# Exploring a minibinder's interface with a DUF3455 protein

The target is a DUF3455 domain-containing protein from Burkholderiales.

Target sequence: MRSRFPKRPMLPAAAACVALAFCASSARADDSAGLAPPQPATPVLSTTAAGIQVYTCDYGAGHKLAWVFQHPEAMLFDAGGTLVVRHGTGPSWEAPDGSRITGKKLAEAPSARPGSIPQLLLAATPATTDAKATAGTLAGVRFVQRLDTAGGMPPEAACSTEHAIGRFPYFARYVFLK

Starting binder: QKTDEENLEELQGTDFEEIERGVEALEDPVAKDMARGFVKAIRRAKPTKPEGVTTALEILSVYREHLARQ

Co-folded model of the target and the binder:
């Protein structure tokens, strides 16, 4: 007695499985405002930063007190909200795995937000004290972009107390490129 | 000067609901959205290593001062 099964019709159903592969698109360098790296580079980490710009009140030109920039202090979070980089003096960036870079400004562009620190492109180099992680998160990063900046500027009014420390909140997006 | 344990206890005792209410009172909608993201991320990822704890506390104290002036 019969044991044959009919052949299945040809179905193009597998196309839905292929569509999932393009959901893992890589991060892209942000080229807005002329802050593209000078050599080809690939974004490897994109972060949202919140922090402060630290100033001291010192005499400047004309013997007038002014806010003089000292350094940033910021925490950088990935898209999932994980703290992935700390940002401080140098300027420097350090990951929890001990990888660390310093930056030198290459270019700047105005923020879209009035009264805000500029957007930046920086060249990155390994920190001289990087003893622990030669293949960590920030190893091989060649450029850093600071984008979408908000705040971080001192008030227009002059400061009045010599040696006072001014801390002004700021936000930005930092992109790290190899 | 505070010890590492005292700093960690201070961070863990932070009243984030108070801070979040202050964020909602901000006038600049872009700054508000970014501040919302920051507070949410710190609540989720609250650091425990000494350097990260002191950095978080310093930034939170500046945030509180800024929000209190609203």
């Amino acid at each position: 007695m019969r044991s044959r099964f009919p052949k299945r019709p040809m179905l193009p159903a597998a196309a839905a499985c292929v569509a999932l592969a393009f959901c893992a698109s890589s991060a892209r360098a942000d080229d807005s405002a002329g802050l593209a790296p000078p050599q080809p580079a690939t974004p490897v980490l994109s972060t949202t930063a919140a922090g402060i710009q630290v100033y001291t009140c010192d005499y400047g030109a004309g013997h007038k007190l002014a806010w003089v920039f000292q350094h940033p202090e910021a925490m950088l979070f990935d898209a999932g909200g994980t703290l992935v980089v700390r940002h401080g003096t140098g300027p420097s960036w350090e990951a929890p795995d001990g990888s660390r870079i310093t930056g030198k400004k290459l270019a700047e562009a105005p923020s879209a937000r009035p009264g805000s620190i500029p957007q930046l492109l920086l060249a990155a180099t390994p920190a001289t004290t990087d003893a622990k992680a030669t293949a960590g998160t920030l190893a091989g990063v060649r450029f850093v972009q600071r984008l979408d900046t908000a705040g971080g500027m001192p008030p227009e009014a002059a400061c009045s107390t010599e040696h006072a420390i001014g801390r002004f909140p700021y936000f930005a997006r930092y992109v790290f490129l190899k | 000067q505070k010890t590492d344990e005292e700093n960690l206890e201070e961070l863990q005792g932070t009243d984030f609901e108070e801070i979040e209410r202050g964020v909602e009172a901000l006038e600049d909608p872009v700054a508000k959205d970014m501040a919302r993201g920051f507070v949410k991320a710190i609540r989720r990822a609250k650091p425990t290593k000494p350097e990260g704890v002191t950095t978080a506390l310093e930034i939170l104290s500046v945030y509180r001062e800024h929000l209190a002036r609203q």

All structures and outcomes here are computed predictions, plausible but untested by experiment.

## 1. What does I59V do?

Ile59, in the binder's helix 4, rests against the target's Gly51, Ala74 and Met75.

Prediction: The variant ranks lower than the starting design, which remains the running best. It cannot be placed reliably on the target. Valine is one carbon smaller and probably fills this nonpolar patch less completely.

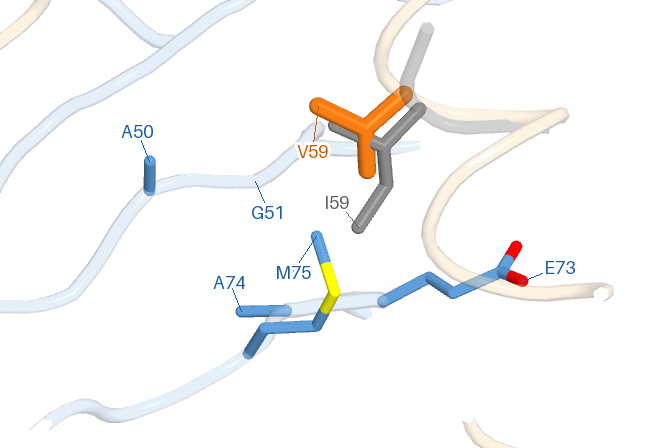
I59V near target Gly51, Ala74 and Met75, with the old side chain gray, the new one orange and target residues blue. Here and below, any dashes link polar atoms that lie close in one sampled model; some don't hold up in repeat predictions, and the text doesn't count them.

## 2. How does E58F fare?

Binder Glu58, also in helix 4, touches target Ile52 and forms a salt bridge with Arg167, close to the like-charged Glu73.

Prediction: This is expected to be a far weaker binder, and no trustworthy pose emerges. Phenylalanine cannot form the salt bridge, a loss that seems to outweigh any relief from repulsion.

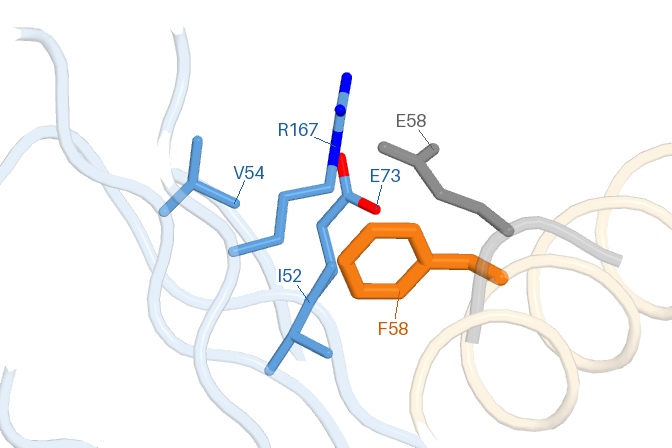
E58F laid onto the earlier design's pose, beside target Ile52, Glu73 and Arg167.

## 3. What happens with V62K?

The binder's Val62, one turn further along, lies against target Ile52 and Arg167.

Prediction: The variant ranks lower, and its placement is uncertain. Lysine would bring a positive charge close to that arginine, which may explain the drop.

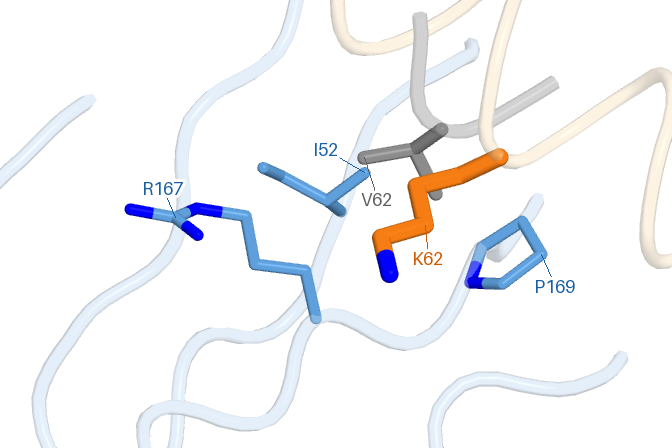
V62K with target Ile52, Arg167 and Pro169.

## 4. Does A35V matter?

Ala35, in the binder's helix 3, touches the ring of target Phe171.

Prediction: The ranking is essentially unchanged, so alanine stays. Valine makes no lasting target contact. Binder Tyr63 gains packing against target Ala50 and a hydrogen bond to the Gly51 backbone, while binder Met34 leaves target Ala172. These changes may cancel out.

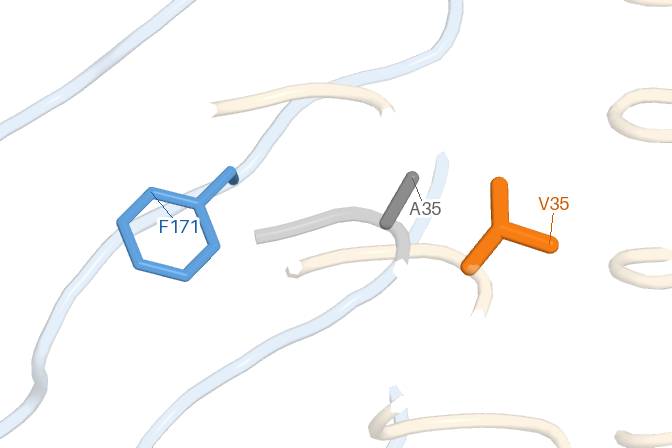
A35V beside target Phe171.

## 5. What comes of F38Y?

Binder Phe38, in helix 3, sits against the target's Ala50, Met75 and Phe77. Tyrosine adds a hydroxyl group.

Prediction: A weaker binder is expected, with no dependable pose. The hydroxyl would probably have to shed water among nonpolar side chains that offer little hydrogen bonding in return.

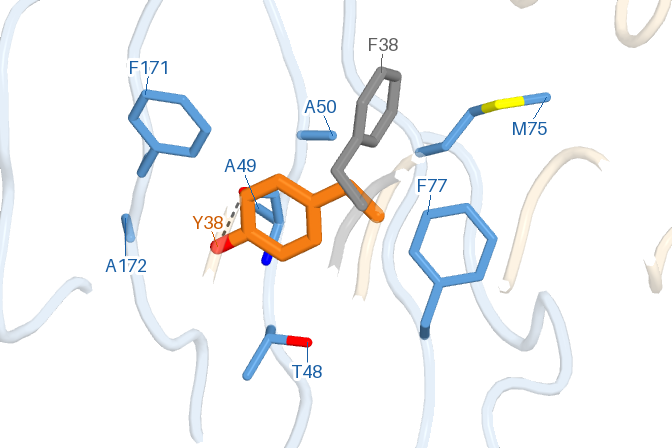
F38Y among target Ala50, Met75, Phe77 and Phe171.

## 6. What is the effect of A45K?

Ala45, in the binder loop after helix 3, only grazes target Leu83.

Prediction: This variant ranks higher and becomes the running best. Lysine makes no steady target contact itself, but binder Arg44 gains a hydrogen bond to the backbone of target Gly81. The benefit may be indirect, through how the loop settles.

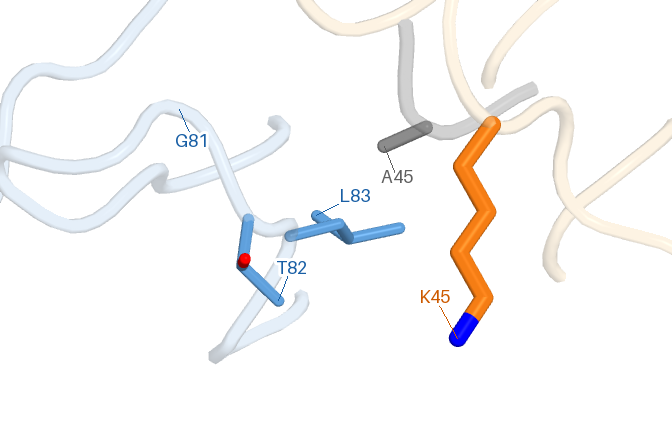
A45K near target Gly81, Thr82 and Leu83.

## 7. How does E58F behave alongside A45K?

In the running best, binder Glu58 still pairs with target Arg167, touches Ile52 and sits near Glu73.

Prediction: The variant ranks far lower. Phenylalanine packs against target Ile52 and Arg167, but the salt bridge is gone and the binder shifts. Its Ile42, Ala56 and Ile59 lose contact with target Phe77, Met75 and Ala74, respectively. The charge pair may help hold the helices in position.

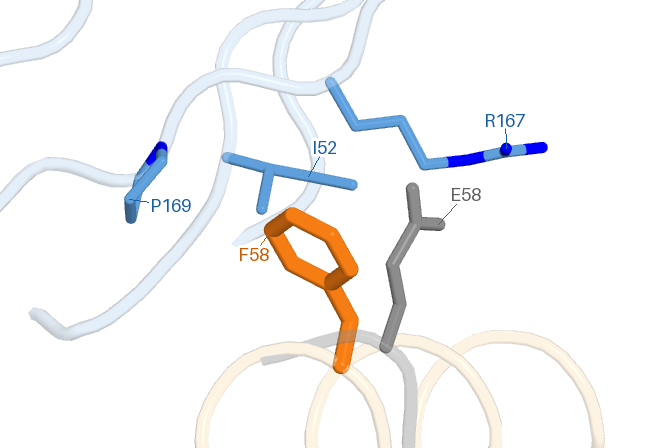
E58F with the old binder laid onto the new pose, near target Ile52, Arg167 and Pro169.

## 8. What does A41K change?

The binder's Ala41, in helix 3, touches target Phe77 and Gly81.

Prediction: The result is expected to be a stronger binder, and A41K joins A45K in the running best. Lysine keeps both contacts, plausibly laying its carbon chain on the surface with its charge left in water. Binder Lys49 gains a hydrogen bond to the backbone of target Pro96, and binder Glu51 reaches target Arg86. These gains may outweigh some lost packing at binder Met34 and Ile42.

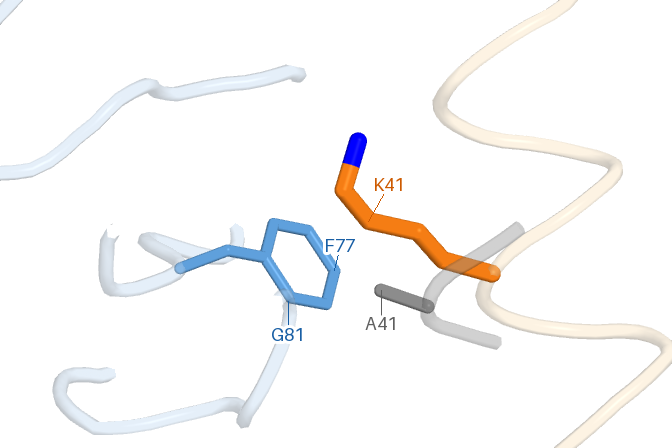
A41K beside target Phe77 and Gly81.

## 9. How do T54R and I59V combine?

Binder Thr54, in helix 4, has no consistent target contact, while Ile59 meets target Gly51 and Met75.

Prediction: The pair ranks far lower and is not kept. Arginine finds no steady partner either, and valine keeps target Gly51 but loses Met75. That fits the result for I59V alone, though T54R may contribute.

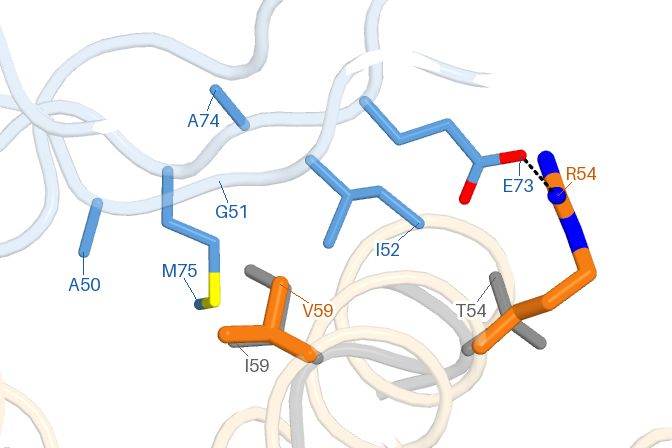
I59V and T54R with target Gly51, Glu73, Ala74 and Met75.

## 10. What about E51S with I59E?

In the binder's helix 4, Glu51 lies against target Arg86, and Ile59 against target Gly51 and Met75.

Prediction: A much weaker binder is expected, and its position is unresolved. Burying a charge at binder position 59 is a likely cost, but it cannot be separated from removing the glutamate beside target Arg86.

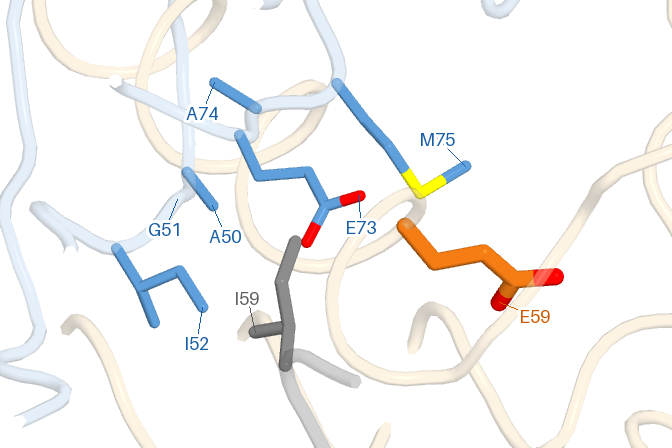
I59E laid onto the earlier design's pose, near target Gly51, Glu73 and Met75.

## 11. Where do E65S and H66Y lead?

Near the end of helix 4, binder Glu65 forms a salt bridge with target Arg167, while binder His66 has no stable target contact.

Prediction: Together they rank higher, and both enter the running best. Serine gives up the salt bridge, and tyrosine settles against target Pro169. Aromatic rings often pack well on proline, so this may be the gain, although neither mutation is tested alone.

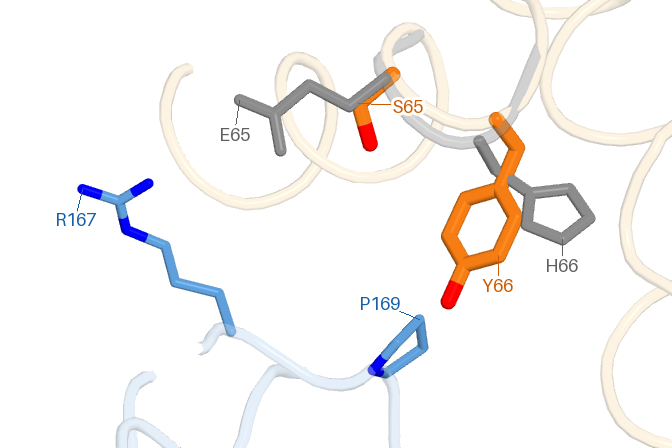
H66Y and E65S beside target Arg167 and Pro169.

## 12. What do A56T and I59V do together?

Binder Ala56 and Ile59 both touch target Met75, and the isoleucine also meets target Gly51.

Prediction: This variant ranks far below the running best and has no reliable pose. Valine may again leave a gap, and threonine may crowd the methionine, but their shares are unknown.

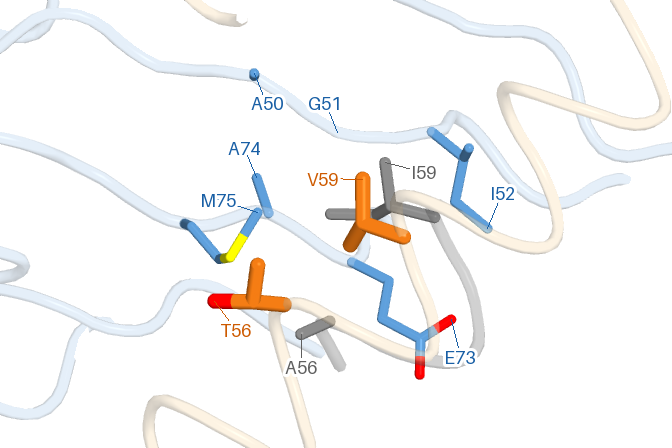
I59V and A56T with target Gly51, Ala74 and Met75.

## 13. How does A31D compare?

Ala31, in the binder's helix 3, just brushes target Phe171.

Prediction: The variant is expected to be a far weaker binder and cannot be positioned with confidence. So light a contact hardly explains this. Perhaps a negative charge is poorly tolerated beside the ring, or aspartate destabilizes the helix.

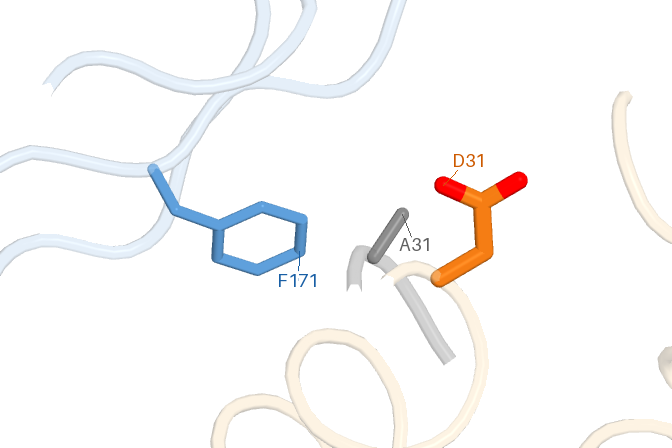
A31D laid onto the earlier design's pose, next to target Phe171.

## 14. What follows from K41I?

Binder Lys41 lies against target Phe77 and Gly81. Isoleucine is branched and uncharged.

Prediction: It ranks much lower. Both contacts survive, but the distant salt bridge between binder Glu58 and target Arg167 disappears. Local contacts do not explain the drop, though a stiffer side chain might alter how the binder sits.

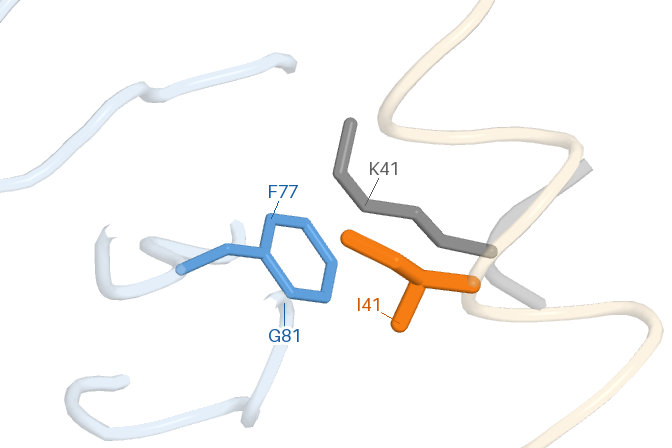
K41I beside target Phe77 and Gly81.

## 15. How do K49I and E58P play out?

The binder's loop residue Lys49 hydrogen-bonds to the backbone of target Pro96, and its Glu58 pairs with target Arg167.

Prediction: A far weaker binder is expected. Isoleucine touches target Pro96 without the hydrogen bond, and proline only skims target Ile52 and Glu73. Binder Pro47 and Thr55 also lose their packing against target Met75 and Glu73, respectively. Either lost polar link could matter, and proline may distort helix 4.

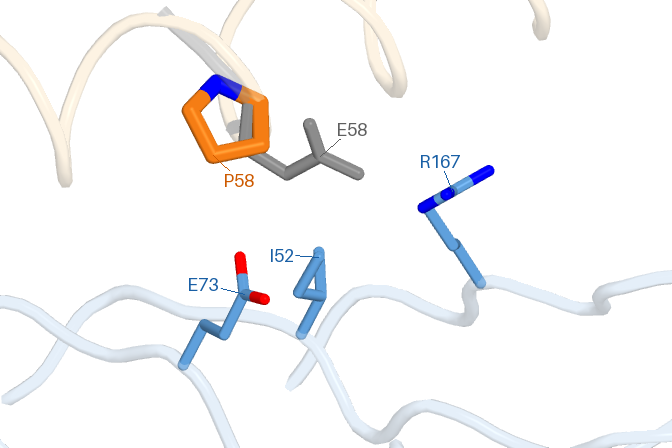
E58P near target Ile52, Glu73 and Arg167.

## 16. What difference does K41W make?

Tryptophan puts a large ring system where binder Lys41 meets target Phe77 and Gly81.

Prediction: The variant ranks far lower, so lysine stays. Tryptophan touches target Met75, Phe77, Thr82 and Leu83, and binder Met34 gains contacts too. However, binder Ile42 and Pro47 lose target Met75, and binder Glu51 loses target Arg86. The ring seems to displace more useful packing than it adds.

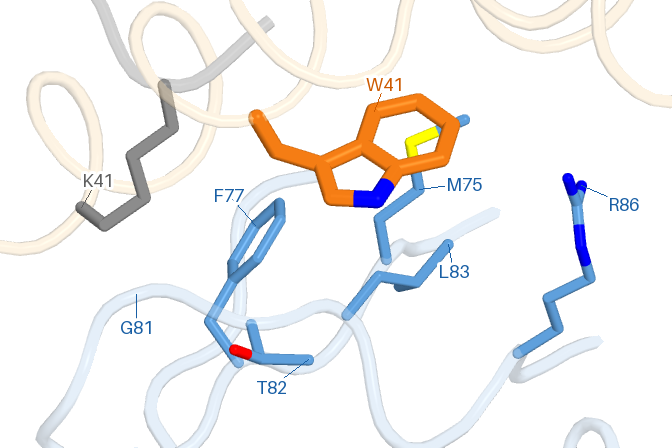
K41W among target Met75, Phe77, Thr82 and Leu83.

## What does this target want from a binder?

The best design overall carries A41K, A45K, E65S and H66Y. It ranks far higher than the start, and its interface is predicted with confidence.

Final binder: QKTDEENLEELQGTDFEEIERGVEALEDPVAKDMARGFVKKIRRKKPTKPEGVTTALEILSVYRSYLARQ

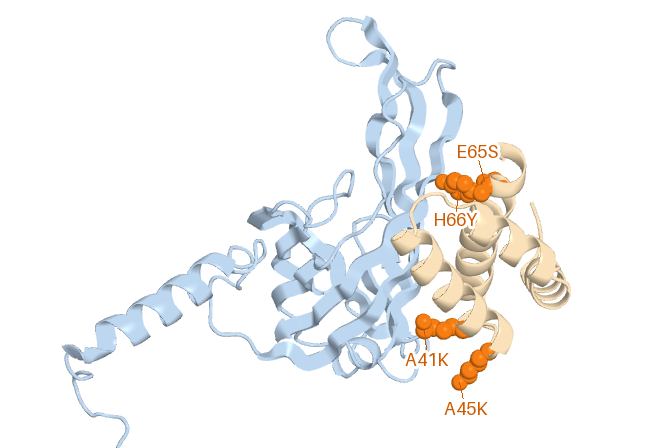
The final complex, with the target pale blue, the binder pale orange and side chains that differ from the start as orange spheres.

The predictions favor a closely fitted nonpolar center. Binder Phe38 covers target Ala50, Met75 and Phe77, with binder Ile42, Pro47, Thr55, Ala56 and Ile59 gathered around that methionine. Position 38 prefers phenylalanine to tyrosine, and 59 prefers isoleucine to valine. Binder Met34 and Ala35 meet target Phe171, while binder Val62, Tyr63 and Tyr66 surround target Pro169. The tyrosine at 66 is supported only in combination with serine at 65.

Around this center, they favor flexible, charged side chains. Binder Glu58 and Glu51 pair with target Arg167 and Arg86, respectively, and binder Lys49 reaches the backbone of target Pro96. Lysine is also preferred at binder positions 41 and 45.

The predictions argue against putting aspartate at binder position 31, lysine at 62, isoleucine or tryptophan at 41, or phenylalanine at 58. Proline at 58 and glutamate at 59 also look unfavorable, though each appears only with a second mutation.